# Tuning a nanobody against YhhC

The target is YhhC, a cyclophane-containing peptide 2OG-Fe(II) oxygenase from Enterobacteriaceae, and the sequence here may cover just one domain of it. The site is a patch of strands and neighbouring loops, where hydrophobic side chains lie beside several glutamates. The binder is a nanobody of 121 residues.

Target sequence: EILFLKEYLLCDELKRFIENKFDVVLKNKVDIVAHKLISGDKIKIHNDFIEGQESHRILFHFNKNWKEENGGYFMIFSKDEPESLEKIIPPLHGSVQGFEISQNSHHAVSQVYDFERYTVIYSFYRKGNENI

Starting nanobody: QVQLVETGGGSVQAGDSLTLSCAASERIFTMIPIGWYRQVPGKEREPVAALYPLLGIINYADSVEGRFTISRDNAKNTMYLRMSSLKPEDTAVYYCAAQRIGGGPERYQYWGQGTQVTVSS

Computed backbone of the complex, before any changes:
């Protein structure tokens, strides 16, 4: 719980990390959501892209005692098609994934079994293009 | 390194059933996409059935849906294709395959050597 709150206070550091990693400029706006999946929950392939909205996301996983049989794998796809699976990432306690939200940011979460899967999601927003 | 070995091919009559097996050298059938493909001489390999374990999805080619069933036995590291109501058009070399997870230029599937299925009218 205390580690969770301290990581919440790292918003400026995370913003700068994303800006450097992806060579982008972000708005000061950041949204933070705690997300919970329980046994039987899953998330189908999707990209979350909405023009002018969230552009980059960081996931922090808080899943002490997670085991392979608990599922809830974070899956990354190159297309909106099952055969395009690129990565399977276990939601290990303390692990972090950062990525760009785009028309091509296809991802899913496999079904969870006998577990409560917690993820804190930081959402960042690219500054608008003044030329449009 | 993943090795896949198909067995169970053979010659049968139209209307018969046949079950193919695919043994894997590693425990792979619980997480990565797996499936069966077939190839008629002079044509490209075509998908027959695919199982996406983590998504919980099974897809069949239209030509085999309702007749073929993909399954697995994770304890034996073995995938199966049960083929019923076989037609001469099902004659082909059948391959099992597993997708290599990853991006970039090293994105290759693992393939077995193939097993011949011949269906006589």
């Amino acid at each position: 719980e205390i580690l969770f709150l301290k990581e919440y206070l790292l918003c400026d550091e995370l913003k700068r990390f994303i800006e450097n990693k992806f060579d982008v400029v972000l708005k000061n706006k950041v949204d933070i959501v705690a997300h919970k999946l329980i046994s039987g929950d899953k998330i189908k392939i999707h990209n979350d892209f909405i023009e002018g909205q969230e552009s980059h996301r960081i996931l922090f996983h808080f899943n002490k005692n997670w085991k392979e049989e608990n599922g809830g794998y974070f899956m990354i796809f190159s297309k909106d098609e099952p055969e395009s699976l690129e990565k399977i990432i276990p939601p290990l306690h303390g692990s972090v994934q950062g990525f760009e939200i785009s028309q091509n940011s296809h991802h899913a979460v496999s079904q969870v079994y006998d577990f409560e899967r917690y993820t804190v999601i930081y959402s960042f927003y690219r500054k608008g293009n003044e030329n449009i | 390194q993943v090795q896949l070995v198909e067995t169970g091919g053979g010659s049968v009559q139209a209307g018969d059933s046949l079950t193919l097996s695919c043994a894997a050298s590693e425990r792979i059938f619980t997480m990565i996409p797996i499936g069966w493909y077939r190839q008629v001489p002079g044509k490209e390999r075509e998908p027959v059935a695919a199982l996406y374990p983590l998504l919980g999805i099974i897809n069949y080619a239209d030509s085999v849906e309702g007749r073929f069933t993909i399954s697995r036995d994770n304890a034996k590291n073995t995938m199966y294709l049960r083929m019923s109501s076989l037609k001469p058009e099902d004659t082909a070399v059948y391959y099992c395959a597993a997708q290599r997870i990853g991006g970039g230029p090293e994105r290759y599937q693992y393939w077995g050597q193939g097993t011949q299925v011949t269906v006589s009218s």

All structures and binding effects described here are computed predictions, not measurements. Residues are numbered sequentially along each chain rather than by an antibody scheme.

All three binding loops of the starting nanobody meet the target. In CDR1, R27 forms a salt bridge with target E68, M31 rests on target Y73 and I88, and P33 sits against target L85. In CDR2, Y52 lies on target P82 and E83, while L54 and L55 cover the hydrophobic surface around target M75. In CDR3, Q99 hydrogen-bonds to the backbone of target E83, I101 leans on target L85 and E86, and R107 pairs with that same E86.

Each round applies a few substitutions to the baseline, the best design so far.

## Round 1: P33V + Y52L

Is the P33V + Y52L variant predicted to strengthen or weaken binding?

Prediction: It weakens binding greatly.

In the baseline, P33 touches target L85 and the Y52 ring covers target P82 and E83. The variant has no reliable pose. Both replacements are hydrophobic, which suggests that shape matters at one or both positions.

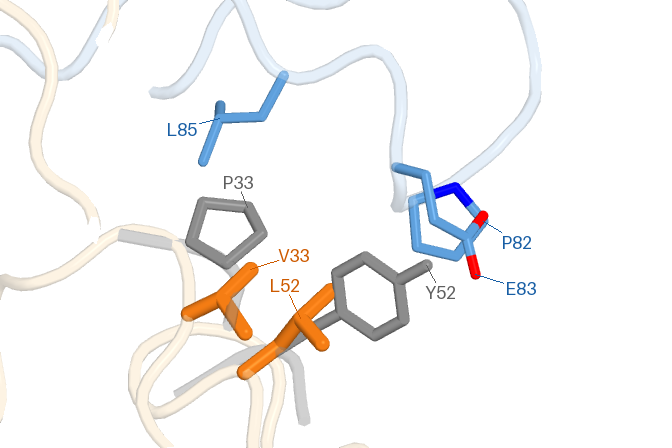
Y52L and P33V beside target P82, E83 and L85, with old side chains in gray, new ones in orange and target residues in blue. Each close-up shows one of several predicted models, with close polar atoms joined by dashes; some don't hold up in repeat predictions, and the text doesn't count them.

## Round 2: I57F + I101W + G102R

Does I57F + I101W + G102R make the nanobody stick better?

Prediction: No, expected binding is much worse.

Before the change, I101 rests on target L85 and E86, while I57 in CDR2 only grazes target P82 and G102 in CDR3 brushes target E86. Every replacement is larger, so crowding is plausible, but the variant's placement is too uncertain to show it.

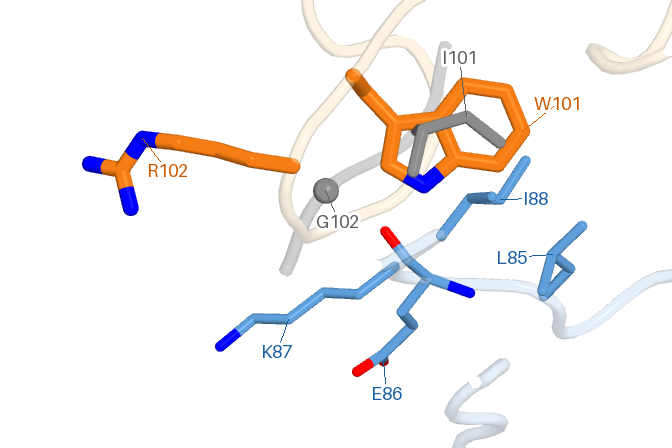
I101W and G102R near target L85, E86, K87 and I88.

## Round 3: Q99R + E106D + Q109R

Is computed binding lower or higher after Q99R + E106D + Q109R?

Prediction: Higher, and this variant becomes the baseline.

All three substitutions are in CDR3. R99 keeps the hydrogen bond that glutamine makes to the backbone of target E83. D106 forms a salt bridge with target K79, where E106 has no stable partner. Position 109 makes no lasting contact in either design. The new bridge may help, as may extra positive charge near an acidic loop, but their effects cannot be separated.

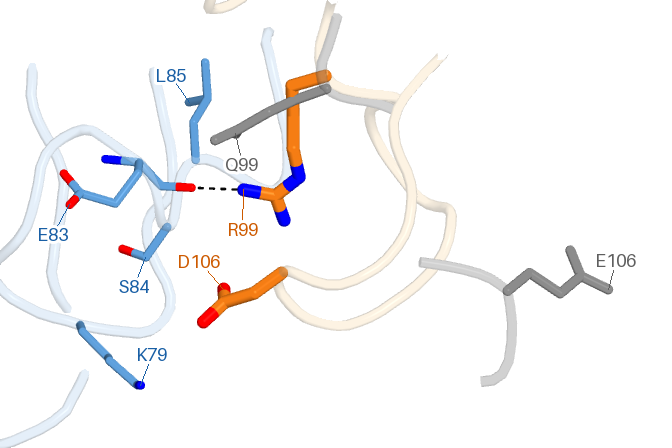
Q99R and E106D with target K79, E83, S84 and L85.

## Round 4: I32V + G104N

Is I32V + G104N expected to tighten or loosen binding?

Prediction: It tightens binding substantially, and both substitutions join the baseline.

Direct contacts do not explain this. Position 32 in CDR1 just brushes target I88 either way, and position 104 in CDR3 has no consistent partner. Elsewhere, P33 now touches target E83 and Y108 hydrogen-bonds to its backbone, while G102 loses a backbone hydrogen bond to target E86. The substitutions may act by changing how the loops settle.

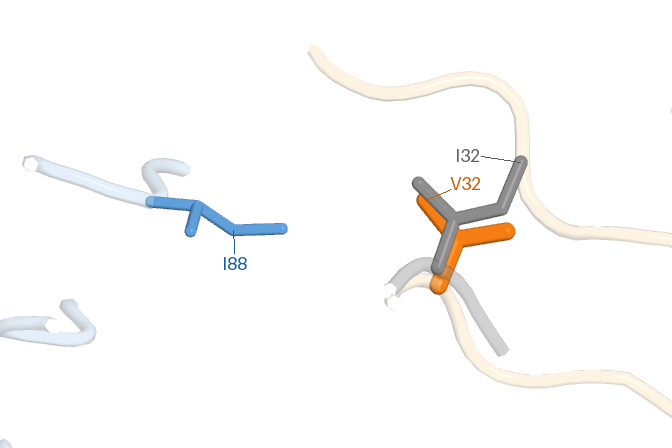
I32V next to target I88.

## Round 5: Y52R + Y108F

Does Y52R + Y108F give the nanobody a better grip?

Prediction: No, modelled binding is far worse.

In the new baseline, Y52 lies against target P82 and E83 and also hydrogen-bonds to E83. Arginine offers a complementary charge but gives up the ring. Phenylalanine at 108 lacks the hydroxyl that probably bonds to the target backbone. Either loss could matter, and no dependable pose emerges.

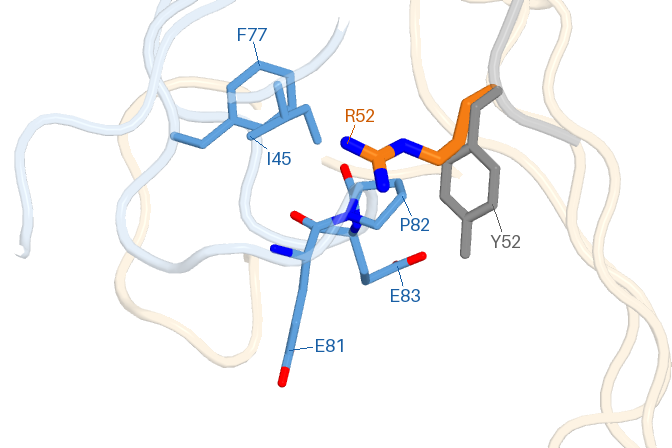
Y52R, laid onto the baseline pose, with target I45, F77, E81, P82 and E83.

## Round 6: M31I + L55N

Is predicted affinity lower or higher with M31I + L55N?

Prediction: Much lower.

Baseline L55 nestles among target I45, M75, F77 and P82, and M31 lies across target Y73 and I88. The variant cannot be placed with confidence. A polar asparagine probably suits that greasy surface poorly, and branched isoleucine may not follow methionine's flexible path.

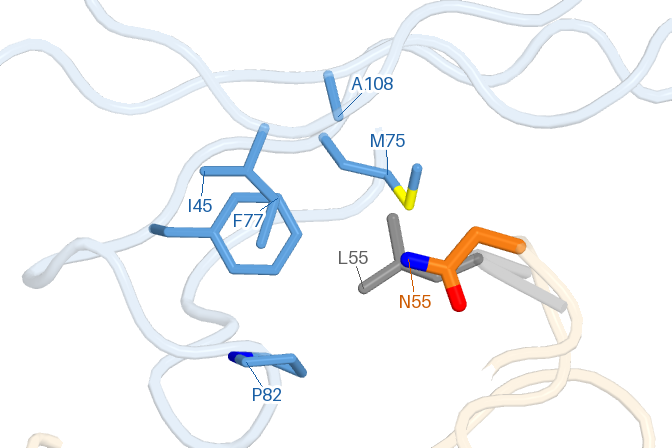
L55N, overlaid on the baseline pose, among target I45, M75, F77, P82 and A108.

## Round 7: P33G + Y52M + L54V

Is P33G + Y52M + L54V predicted to strengthen or weaken the interaction?

Prediction: It weakens it sharply.

G33 loses proline's contact with target E83 and L85. M52 touches those residues, but gives up target P82 and tyrosine's hydrogen bond. The shorter V54 keeps target Y73 and I88 without reaching M75 or S110. The nanobody shifts and its M31 leaves its usual partners, suggesting that the original side chains help fix the orientation.

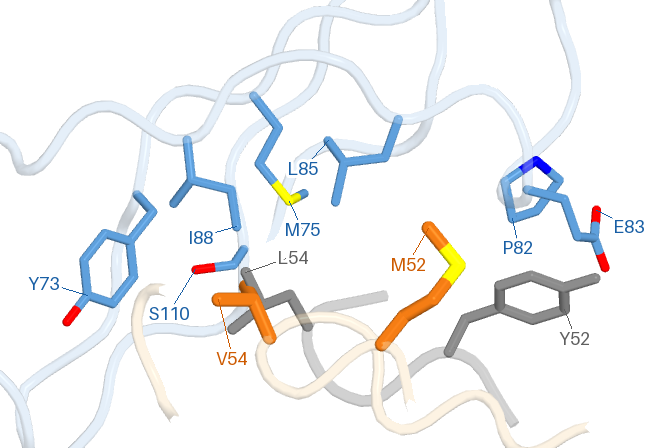
L54V and Y52M with target Y73, M75, P82, E83, L85, I88 and S110.

## Round 8: V32F + P33Y + L54Y

Does V32F + P33Y + L54Y help the nanobody hold on?

Prediction: No, computed binding becomes far weaker.

Baseline L54 already fits against target Y73, M75, I88 and S110, P33 meets target E83 and L85, and V32 skims target I88. Three new aromatic rings may be more than this space accepts, though there is no trustworthy pose to check.

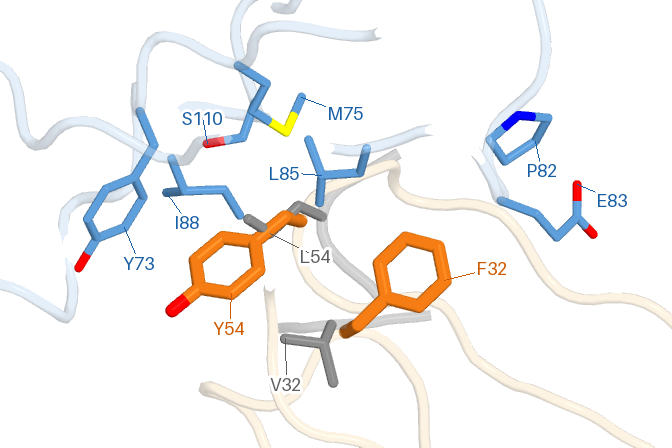
L54Y and V32F with target Y73, M75, P82, E83, L85, I88 and S110.

## Round 9: Y108N + R109N

Does modelled binding fall or rise after Y108N + R109N?

Prediction: It falls a long way.

In the current baseline, R109 forms a salt bridge with target E83, and Y108 bonds to that residue's backbone. Neither asparagine holds a contact, and binder P33 also loses touch with E83. Asparagine is neutral and probably too short to do either job.

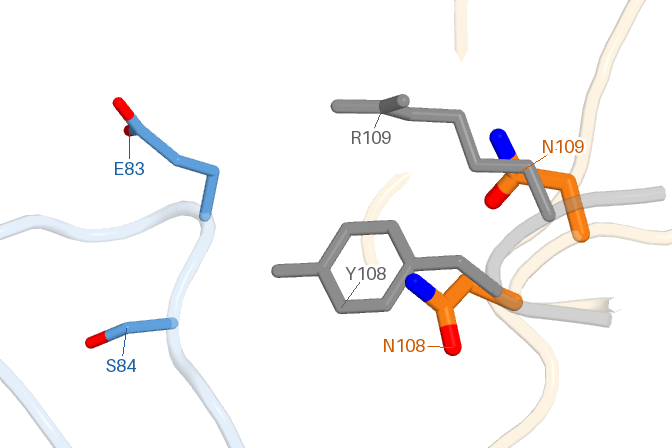
Y108N and R109N near target E83 and S84.

## Round 10: M31F + L55D + I58T

Is M31F + L55D + I58T expected to strengthen or weaken binding?

Prediction: It weakens binding severely.

No convincing pose is found. Aspartate at 55 would put a charge where leucine meets target I45, M75, F77 and P82, which is usually costly. A rigid ring at 31 may also fit target Y73 and I88 less well than methionine. I58 in CDR2 has no regular contact to lose.

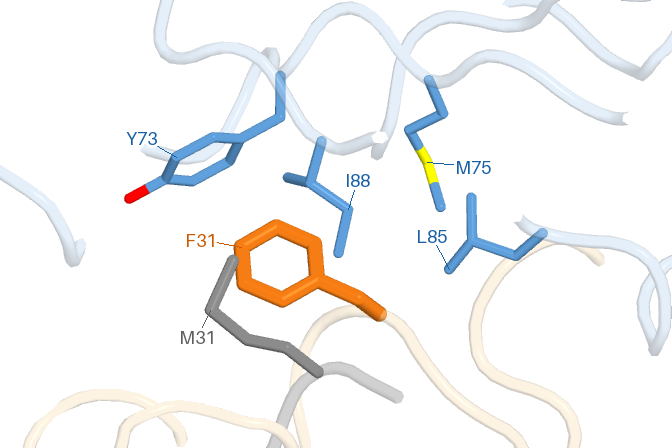
M31F beside target Y73, M75, L85 and I88.

## Round 11: L54F + I101R

Does L54F + I101R make the nanobody bind more tightly?

Prediction: No, expected binding is much poorer.

Phenylalanine adds bulk where L54 meets target Y73 and M75. Arginine at 101 could in principle pair with target E86, but it replaces a compact hydrophobic contact with target L85. With the pose unresolved, both explanations remain inferences.

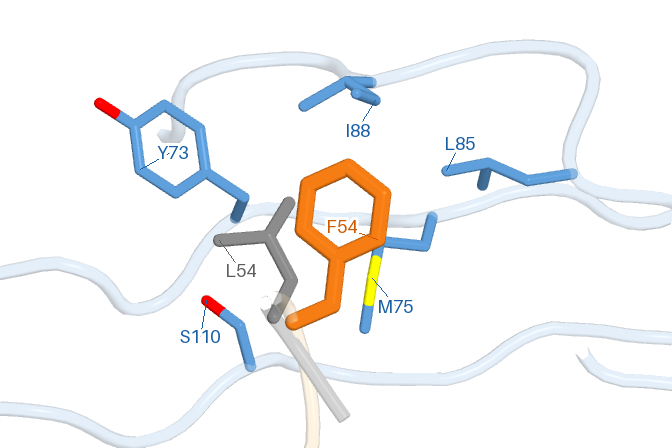
L54F, placed on the baseline pose, with target Y73, M75, L85, I88 and S110.

## Round 12: P33A + R99L + R109D

Is computed affinity lower or higher after P33A + R99L + R109D?

Prediction: Far lower.

Baseline R99 hydrogen-bonds to the backbone of target E83 and L85. Leucine still touches E83 but loses that bonding. D109 drops the salt bridge, and A33 loses proline's packing. The nanobody repositions, with M31 leaving target Y73 and I88 and F29 meeting target Y113. The new packing apparently does not compensate.

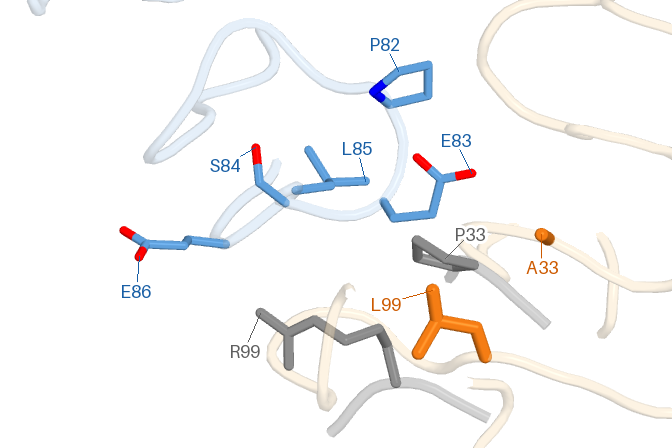
R99L and P33A along target P82, E83, S84, L85 and E86.

## Round 13: M31F + Y52G + R109D

Is M31F + Y52G + R109D predicted to tighten or loosen binding?

Prediction: It loosens binding drastically.

Glycine removes the ring that covers target P82 and E83, aspartate reverses the charge that pairs with E83, and phenylalanine replaces the methionine on target Y73 and I88. Any of these could contribute, and the variant has no well-defined placement.

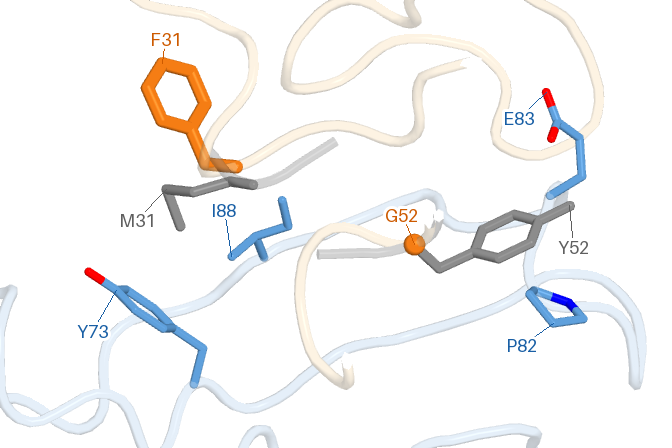
M31F and Y52G, superimposed on the baseline pose, with target Y73, P82, E83 and I88.

## Round 14: P33V + Y108N

Does P33V + Y108N improve the nanobody's hold?

Prediction: No, modelled binding is worse.

V33 loses proline's contact with target E83 and L85, and N108 loses tyrosine's hydrogen bond to the target backbone. In the shifted pose, M31 comes away from the target, while F29 reaches target G71 and Y113 and T30 finds target I88. These replacement contacts may soften the loss.

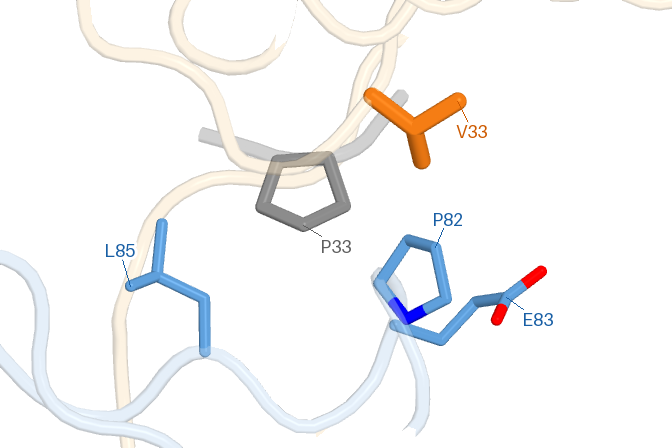
P33V near target P82, E83 and L85.

## Round 15: M31W + L55I

Is predicted binding lower or higher with M31W + L55I?

Prediction: Lower by a wide margin.

Both positions stay hydrophobic, yet no reliable pose results. Tryptophan may be too large for methionine's place on target Y73 and I88. Isoleucine branches closer to the backbone than leucine and may fit less well around target M75 and F77.

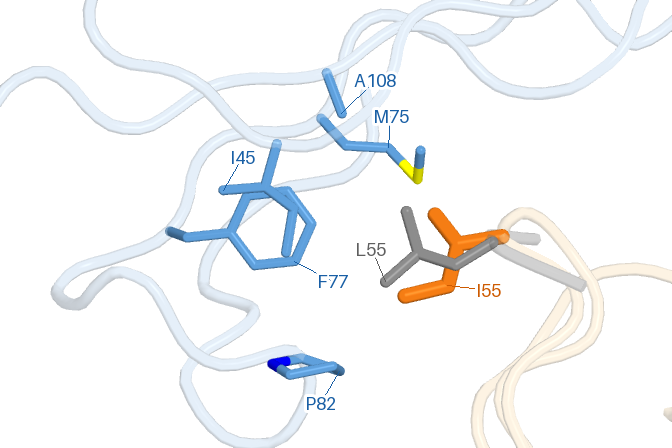
L55I among target I45, M75, F77, P82 and A108.

## Round 16: V32I + D106E + R109D

Is V32I + D106E + R109D expected to strengthen or weaken the interaction?

Prediction: It weakens it greatly.

Two substitutions restore starting residues. I32 loses valine's faint contact with target I88, and position 106 has no stable partner in either the current baseline or the variant. D109 loses the salt bridge to target E83, which also loses its packing with binder P33 and its hydrogen bonds with binder Y52 and Y108. Charge repulsion is a plausible cause, though undoing part of round 4 may also matter.

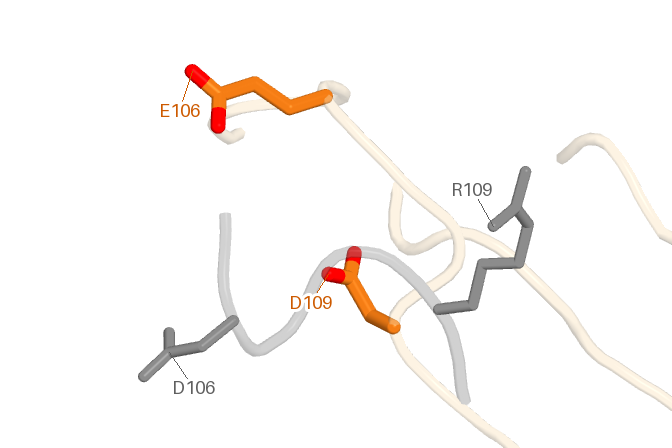
R109D and D106E, with the old binder laid onto the new pose and no target residue near enough to draw.

## Round 17: Y52H + Y108M

Does Y52H + Y108M make the nanobody stick better?

Prediction: No, computed binding is much worse.

H52 stays against target P82 and hydrogen-bonds to its backbone, but gives up tyrosine's contacts with target E83. M108 loses the bond to the E83 backbone. The new bond seems a poor trade for the hold on that glutamate.

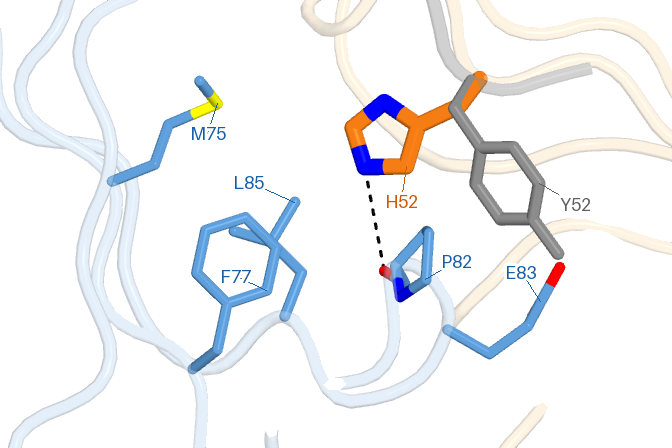
Y52H with target M75, F77, P82, E83 and L85.

## The final design

The best design is the round 4 baseline, I32V + Q99R + G104N + E106D + Q109R, which is predicted to bind far better than the start and has a confidently modelled interface.

Final nanobody: QVQLVETGGGSVQAGDSLTLSCAASERIFTMVPIGWYRQVPGKEREPVAALYPLLGIINYADSVEGRFTISRDNAKNTMYLRMSSLKPEDTAVYYCAARRIGGNPDRYRYWGQGTQVTVSS

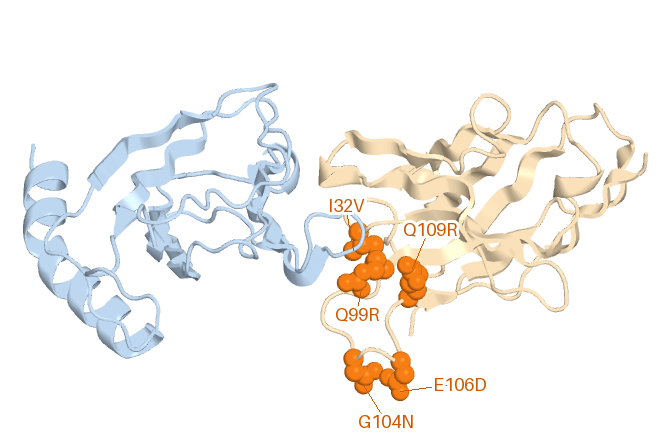
The whole final complex, with the target in pale blue, the nanobody in pale orange and side chains that differ from the start as orange spheres.

## What this target wants from a binder

The predictions favor medium-sized hydrophobic side chains on the target's nonpolar patch: binder M31 on target Y73 and I88, L54 on target Y73, M75, I88 and S110, and L55 among target I45, M75, F77 and P82. Binder P33 and I101 add compact packing around target L85.

They also favor a polar network around target E83. Binder Y52 supplies a ring and a hydrogen bond, R99 and Y108 are long enough to bond to the backbone, and R109 brings the opposite charge. Binder V32 and N104 are favored as a pair, apparently for indirect reasons.

The changes to avoid, on these predictions, are polar or charged residues at binder position 55, bulky rings at 31 or 54, replacement of P33 or of the tyrosines at 52 and 108, and an acid at 109. Even similar hydrophobic swaps appear in poorly performing variants. Because every round combines substitutions, these preferences are inferred from patterns, and none is isolated to a single residue.